# A minibinder against a Replication factor A C-terminal domain-containing protein from Bryopsida

Target sequence: MADIQVPFCSIVALDPNSFCYRVCGFCEQVLPAESSSYIQNAHPCERCRYRPRSRDAPTTKHLYKILMSICTDKSAMVVVVFDRAARNLFGCSADEFLRFFSQNPTAMEMASEVLEGEMLSLVLRPPKGGYGQQLRAVSIVPLSSSFQPVMAILPQLYASGQFPLS

Starting binder, 83 residues: MKSLREQIPEFLSESLGVSSPAALAARFIKAGRKMGLSFSEESIEKILEAIREAQEAAAKAESQEEINEEGRKLFDSLIKLAQ

Modelled complex:
Amino acid sequence: MADIQVPFCSIVALDPNSFCYRVCGFCEQVLPAESSSYIQNAHPCERCRYRPRSRDAPTTKHLYKILMSICTDKSAMVVVVFDRAARNLFGCSADEFLRFFSQNPTAMEMASEVLEGEMLSLVLRPPKGGYGQQLRAVSIVPLSSSFQPVMAILPQLYASGQFPLS
Amino acid sequence: MKSLREQIPEFLSESLGVSSPAALAARFIKAGRKMGLSFSEESIEKILEAIREAQEAAAKAESQEEINEEGRKLFDSLIKLAQ
């Protein structure tokens, strides 16, 4: 269970197809995908269905889970990036990014374009069972002093219409 | 107004002595994707190896012309690794 230090690597790409999952807003238990309207009227988390609701806290939220390709000087691999580490790259919560994505369907591809080539220091942890073969990136530290999170860049590009699209 | 095919050998030549293989590979792959190329995980490792070999050759170069030639040779090699 030892952590793996990766002092220098480069981002090659992020997988644009799936980047978040739904959880209980109170206990963060993973929830099933949204279902029919009838089922959606029930409390979504069985562990929390009897707790008093707070008007200021949502009953569900999203957390990041992103597949990221990286390379070191000698090797390449795919790692999984969960919410805490992904927030360092995106500069916002998964719910905030998902709202932006809903209005800008190319946003995850653009996030990948913005992040490609950024140099990182990583700490990787072996997966706990049930998750397949990818190591988890439990710490991500951008190495460039000029690094900007995705959401510091993308909104301005979309507002101005100046896309760095190929 | 240089095309990507013209720009890539130039930045390879400029970067052989100053960039890590990981940084240079990521820059090349990003530029290659803009040209419509794609790269597998296996291809990326071969790209890293080719870059390391070119950096060793560039370290032995006696002129800027020799370094520029290493950059062009590297470009030709890397393009062949695309899918």
């Amino acid at each position: 269970m030892a952590d793996i230090q990766v002092p220098f690597c480069s981002i090659v790409a992020l997988d644009p197809n799936s980047f978040c999952y739904r959880v209980c807003g109170f206990c963060e238990q993973v929830l099933p995908a949204e279902s029919s309207s009838y089922i959606q009227n029930a409390h979504p988390c069985e562990r929390c269905r009897y707790r008093p609701r707070s008007r200021d806290a949502p009953t569900t939220k999203h957390l990041y889970k992103i597949l990221m390709s990286i390379c070191t000087d000698k090797s390449a691999m795919v790692v999984v990036v969960f919410d805490r580490a992904a927030r360092n790259l995106f500069g916002c919560s998964a719910d905030e990014f998902l709202r932006f994505f809903s209005q800008n369907p190319t946003a995850m591809e653009m996030a990948s374009e913005v992040l490609e080539g950024e140099m990182l220091s990583l700490v990787l942890r072996p997966p706990k069972g049930g998750y397949g073969q990818q190591l988890r990136a439990v710490s991500i530290v951008p190495l460039s002093s000029s690094f900007q999170p995705v959401m510091a860049i993308l909104p301005q590009l979309y507002a101005s219409g100046q896309f760095p699209l190929s | 107004m240089k095309s990507l095919r013209e720009q890539i050998p130039e930045f390879l030549s400029e970067s052989l002595g100053v960039s890590s293989p990981a940084a240079l590979a990521a820059r090349f792959i990003k530029a290659g994707r803009k040209m419509g190329l794609s790269f597998s995980e296996e291809s990326i490792e071969k790209i890293l190896e080719a870059i390391r070999e070119a950096q060793e050759a560039a370290a032995k170069a006696e002129s800027q012309e020799e370094i520029n030639e290493e950059g062009r040779k590297l470009f030709d090699s890397l393009i062949k690794l695309a899918q």

The site on the target comprised strand residues S10–A13, S69, C71, A76–V78, G117 and M119, the T72–S75 loop, loop residues F8 and E116, and helical E113. The binder faced it with helices 2 and 3. All structures were predicted, and all effects on binding were computed from them rather than measured.

## Helix 2 and the approach to the T72–S75 loop

Mutant 1 changed the starting binder from A to S at position 22 and K to R at 30. A22 had rested against target C71 and T72, its backbone hydrogen-bonded to D73, while K30 had bonded to the target's E113 backbone and lain along E116. Predicted binding dropped sharply. No reliable placement emerged, so neither modest enlargement could be singled out.

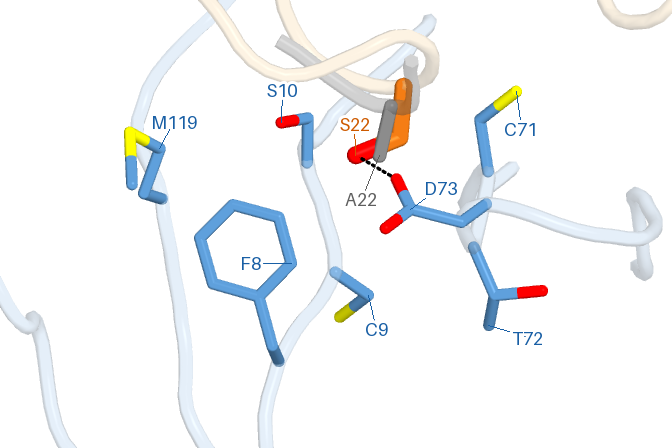
A to S at 22 near target C71, T72 and D73, with the old side chain gray, the new one orange and target residues blue. Only one of the repeated predictions is pictured each time, with dashes for its possible hydrogen bonds; the text counts only contacts that most of the models share.

Mutant 2 made S to W at position 20 and E to N at 45. Loop residue S20 had grazed target D73 and M119, and E45 had met S75 and bonded to the A76 backbone. The modelled hold was much looser than the running best's. The binder's position was uncertain; tryptophan may have been too bulky, or asparagine too short to reach A76.

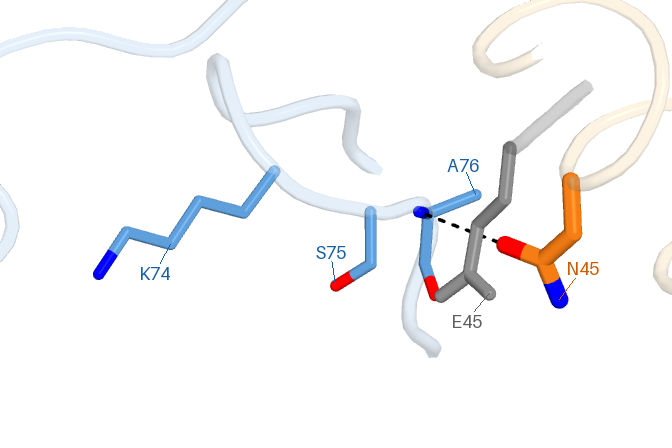
E to N at 45 near target K74, S75 and A76.

## Helix 3 along target D73–V78

Mutant 3 made E to M at position 41 and R to K at 52. E41 had lain against target A76 and M77, bonding to the M77 backbone, and R52 had bonded to the D73 backbone. Predicted affinity was higher, and both edits were carried forward. M41 gave up the hydrogen bond but also reached target V78, while K52 only brushed D73 and K74. A flexible nonpolar chain plausibly suited this hydrophobic stretch better than a carboxylate, though the edits were not separated.

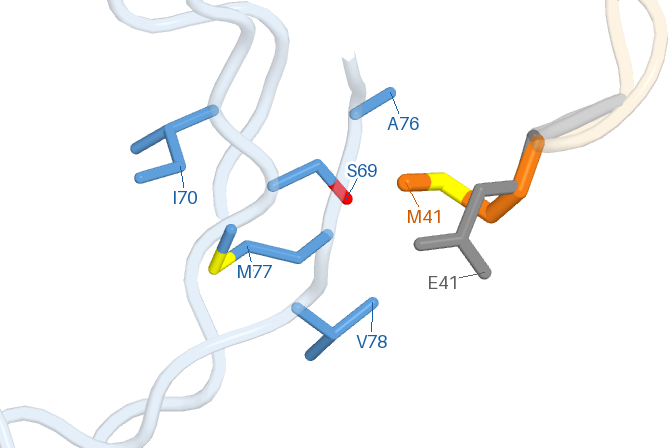
E to M at 41 near target A76, M77 and V78.

Mutant 4 made L to I at position 48 and K to E at 52. L48 had spanned target C71 through S75, with K52 lightly contacting D73 and K74. Computed binding fell steeply. E52 formed a salt bridge with target K74, but I48 lost C71 and T72, and binder E45 lost its bond to A76. Isoleucine branches nearer the backbone and may have filled the space poorly, at a cost the salt bridge did not repay.

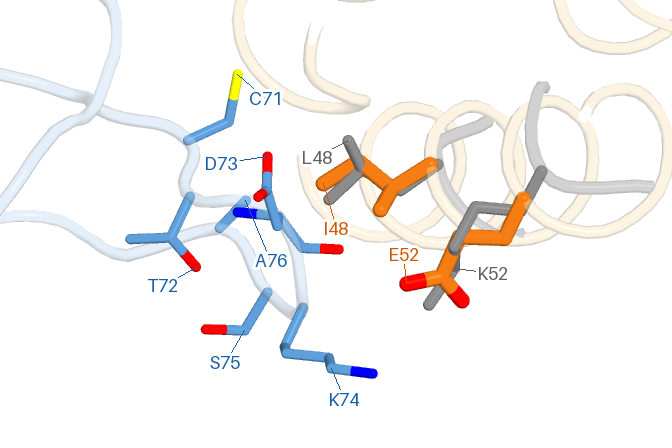
L to I at 48 and K to E at 52 near target C71–A76.

## Both helices, from the V12 strand to the A76 strand

Mutant 5 made A to K at position 22 and returned M to E at 41. A22 had touched target C71–D73, with backbone bonds to S10 and D73, and M41 had covered A76–V78. The predicted grip became far looser. No dependable complex formed. Since the starting binder had docked with E41, lysine crowding a close backbone contact was the likelier cause.

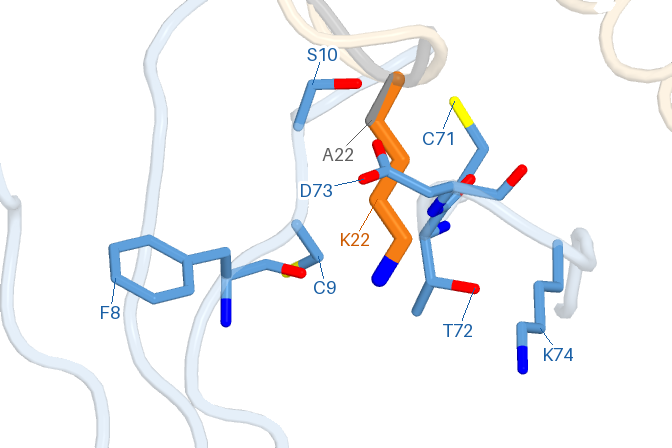
A to K at 22, overlaid on the earlier pose, near target S10 and C71–D73.

Mutant 6 made R to Y at position 33 and E to Q at 45. R33 had bonded to the target's V12 backbone and formed a salt bridge with E116; E45 had engaged S75 and A76. Expected affinity was much lower. The pose was unresolved. Tyrosine could not supply arginine's charge, a plausible cost, although the glutamine may also have mattered.

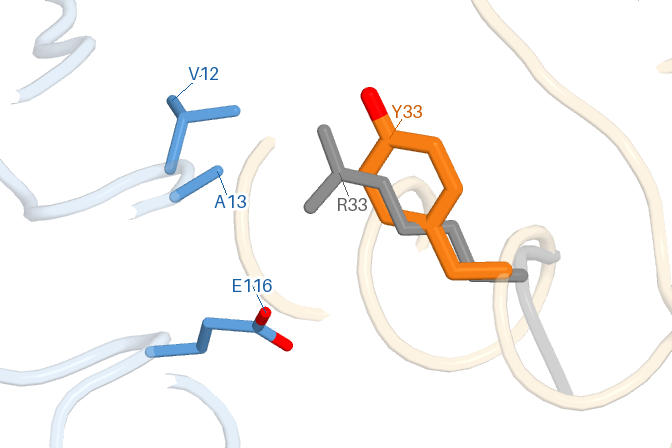
R to Y at 33, overlaid on the earlier pose, near target V12, A13 and E116.

Mutant 7 made K to R at position 34 and M to Y at 41. K34 had formed a salt bridge with target E113, and M41 had rested on A76–V78. Modelled binding dropped markedly. Both new residues kept those partners, but binder E45 lost its bond to target A76. The rigid ring may have nudged helix 3, though the contacts hardly explained so large a fall.

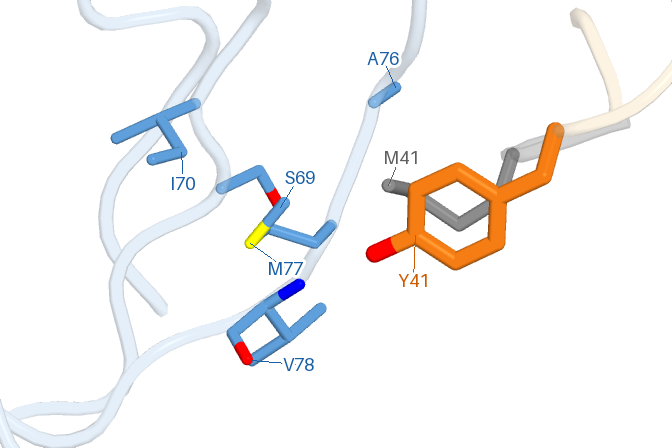
M to Y at 41 near target A76, M77 and V78.

Mutant 8 made A to K at position 23 and I to V at 29. A23 had contacted target M119, and I29 had contacted V12. The pair left the predicted hold tighter, and both edits joined the running best. K23 still lay against M119, V29 only skimmed V12, and binder M41 lost V78. Lysine's long aliphatic stem may have covered M119 better, but the contacts did not clearly account for the gain.

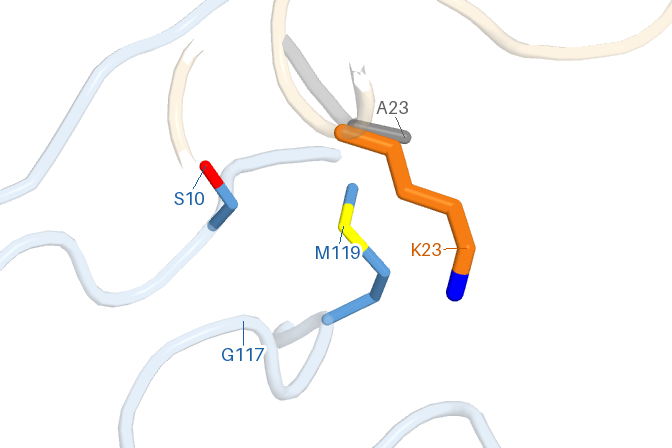
A to K at 23 near target S10, G117 and M119.

Mutant 9 made A to Y at position 26 and K to D at 52. A26 had lightly touched target S10, I11 and G117, and K52 by now bonded to the D73 backbone. Computed affinity was far lower than the running best's. The binder found no trustworthy position. Tyrosine probably lacked room, and aspartate would have brought negative charge toward target D73.

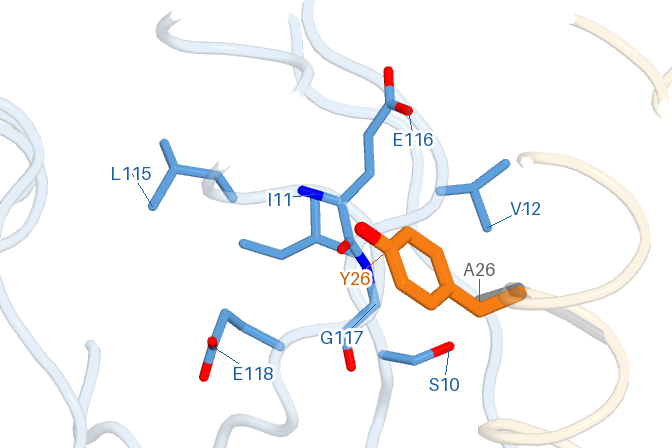
A to Y at 26, overlaid on the earlier pose, near target S10, I11 and G117.

Mutant 10 made S to G at position 20 and M to N at 41. S20 had brushed target F8, D73 and M119, and M41 had lain on A76 and M77. Predicted binding dropped. G20 grazed only D73, N41 kept only A76, and binder I44 and L48 both lost target C71. The short, polar asparagine may have seated helix 3 less well, while glycine may have loosened the loop.

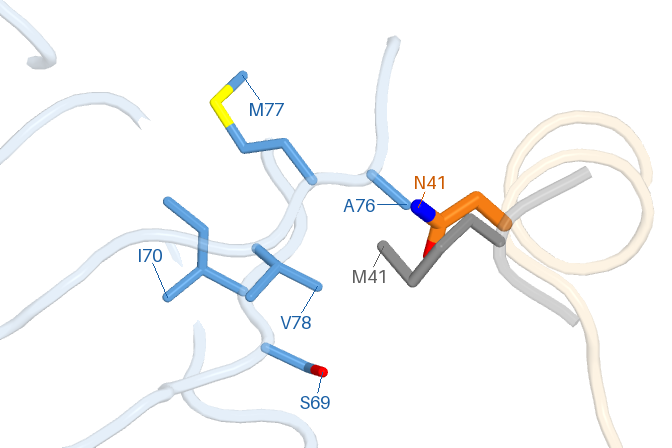
M to N at 41 near target A76, M77 and V78.

## The acidic patch and the surface around target C71

Mutant 11 made A to Y at position 22 and R to H at 33. A22 had nestled by target C71 and T72, bonding through its backbone to S10 and D73; R33 had linked V12 and E116. The computed hold was much looser. No placement was credible. A ring at 22 probably obstructed the close approach, and the shorter, mostly neutral histidine was unlikely to preserve the salt bridge.

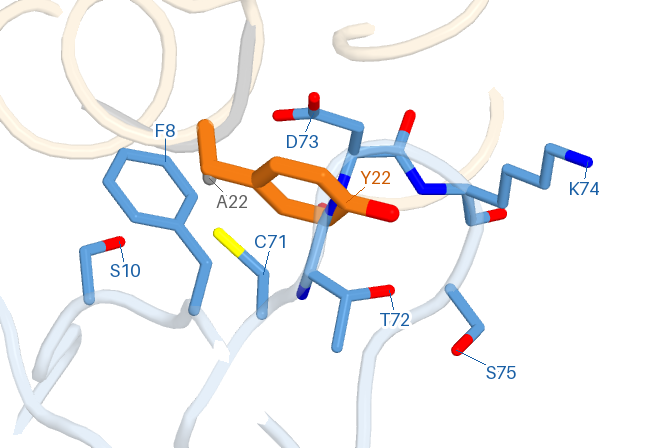
A to Y at 22, overlaid on the earlier pose, near target S10 and C71–D73.

Mutant 12 made A to R at position 22 and K to Y at 30. A22 had occupied that same niche, and K30 had lain along target E113 and E116, bonding to the E113 backbone. Predicted affinity was far lower. The docking was again uncertain, consistent with crowding at 22, loss of positive charge beside the target's glutamates, or both.

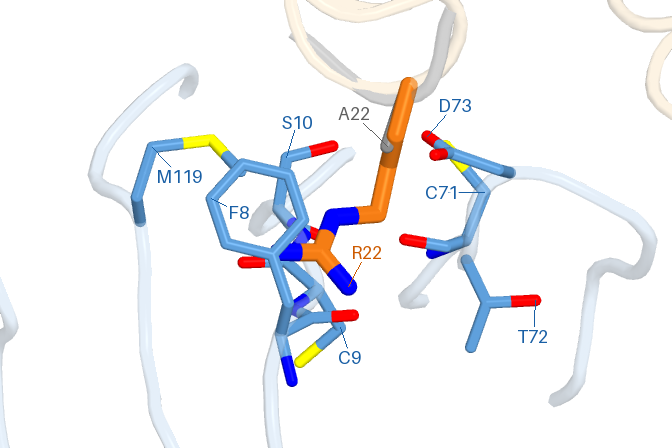
A to R at 22, overlaid on the earlier pose, near target S10 and C71–D73.

Mutant 13 made K to F at position 34 and I to S at 44. K34 had paired with target E113, and I44 had leaned on C71 and A76. Modelled binding declined. F34 found no lasting partner, while S44 touched target V12 and bonded to S69. The binder shifted: its S20 gained a bond to D73 and A22 gained F8 and D73 contacts, but A22 lost C71, K23 lost M119, and K30 lost its E113 bond. The new contacts apparently did not replace the salt bridge and nonpolar packing.

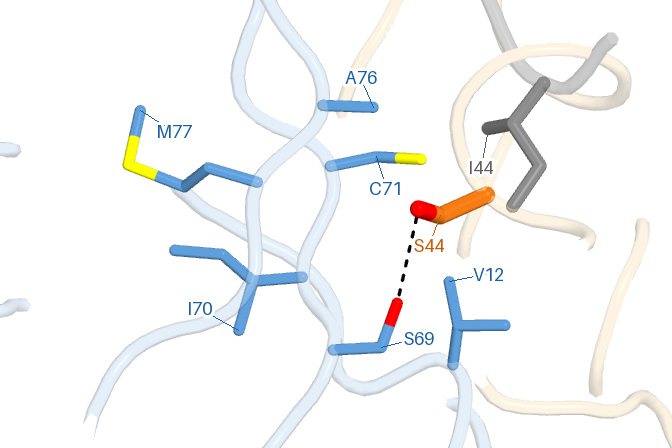
I to S at 44 near target V12, S69, C71 and A76.

Mutant 14 made A to V at position 26 and K to G at 30. A26 had skimmed target S10, I11 and G117, and K30 had engaged E113 and E116. The expected grip was far looser. No convincing complex appeared. Even valine may have been too large at 26, while glycine removed lysine's reach and could have destabilized the helix.

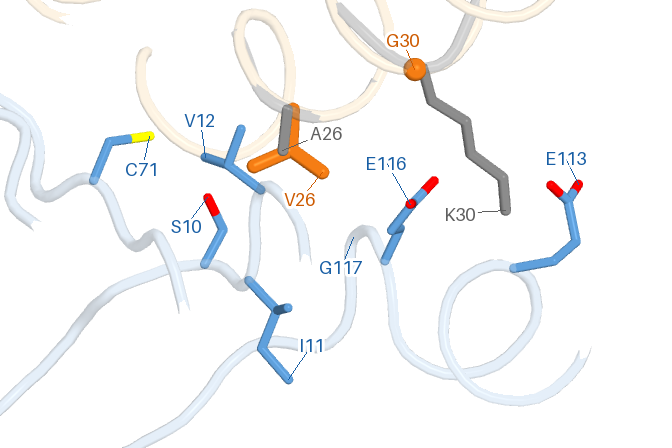
A to V at 26 and K to G at 30, overlaid on the earlier pose, near target S10, I11, E113 and E116.

Mutant 15 made A to M at position 22 and A to G at 25. A22 had sat against target C71 and T72, and A25 had just reached C71. Computed affinity was much lower. The pose could not be trusted. Methionine may have been too big despite being nonpolar, and glycine may have weakened helix 2.

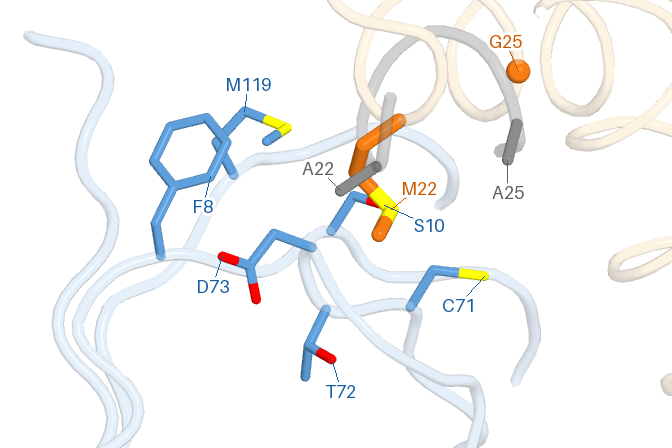
A to M at 22 and A to G at 25 near target C71, T72 and D73.

Mutant 16 made A to R at position 25 and L to Y at 48. A25 had grazed target C71, and L48 had stretched along C71–S75. Predicted binding fell heavily. The binder had no well-defined placement, perhaps because both larger side chains needed room around C71.

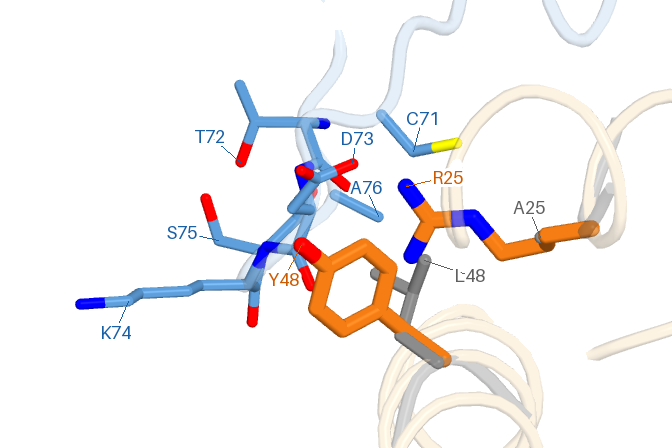
L to Y at 48 and A to R at 25, overlaid on the earlier pose, near target C71–A76.

Mutant 17 made A to S at position 22 and S to T at 43. A22 had touched target C71 and T72, with backbone bonds to S10 and D73; S43 had no persistent target partner. The modelled hold was much looser. Yet S22 kept those contacts and added side-chain bonds to S10 and D73, and binder K23 gained a backbone bond to S10. T43 stayed clear of the target, and binder I44 lost C71. These contacts did not explain the large drop; burying a hydroxyl may have cost more than its bonds returned.

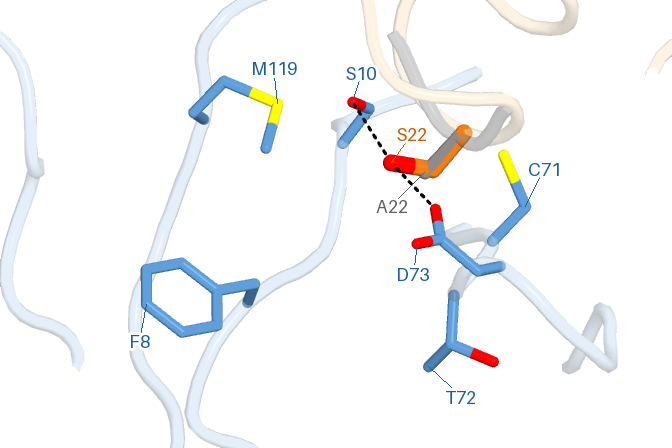
A to S at 22 near target S10, C71, T72 and D73.

## What the target wants from a binder

The best design was mutant 8, carrying A to K at 23, I to V at 29, E to M at 41 and R to K at 52. Its interface was confidently modelled, and its predicted binding was far better than the starting binder's.

Final sequence: MKSLREQIPEFLSESLGVSSPAKLAARFVKAGRKMGLSFSMESIEKILEAIKEAQEAAAKAESQEEINEEGRKLFDSLIKLAQ

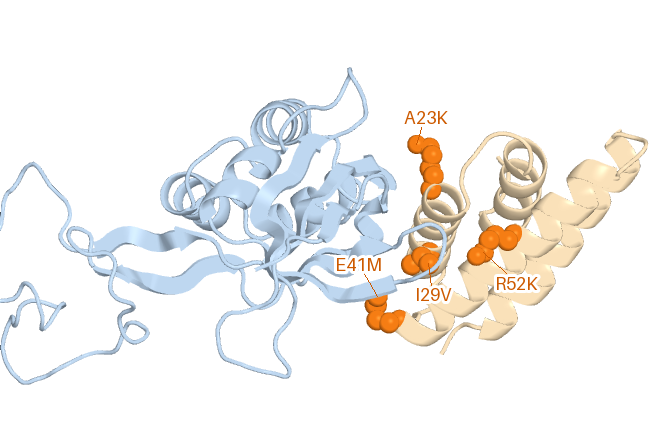
The final complex, with the target pale blue, the binder pale orange and side chains that differ from the start as orange spheres.

Because edits came in pairs, preferences at single positions remained inferences. On binder helix 2, the predictions favored alanine at 22, where the backbone bonded to target S10 and D73, and at neighboring 25 and 26. They favored long, positive side chains, K30, R33 and K34, facing target E113 and E116, and accommodated K23 over M119 together with V29.

On helix 3, they favored nonpolar M41, I44 and L48 along target C71–M77, flanked by E45 and K52 bonding to the A76 and D73 backbone. They argued against enlarging the close-set alanines, removing the positive charges, or swapping the nonpolar residues for rings or short polar groups. An added hydrogen bond or salt bridge was no guarantee of tighter predicted binding.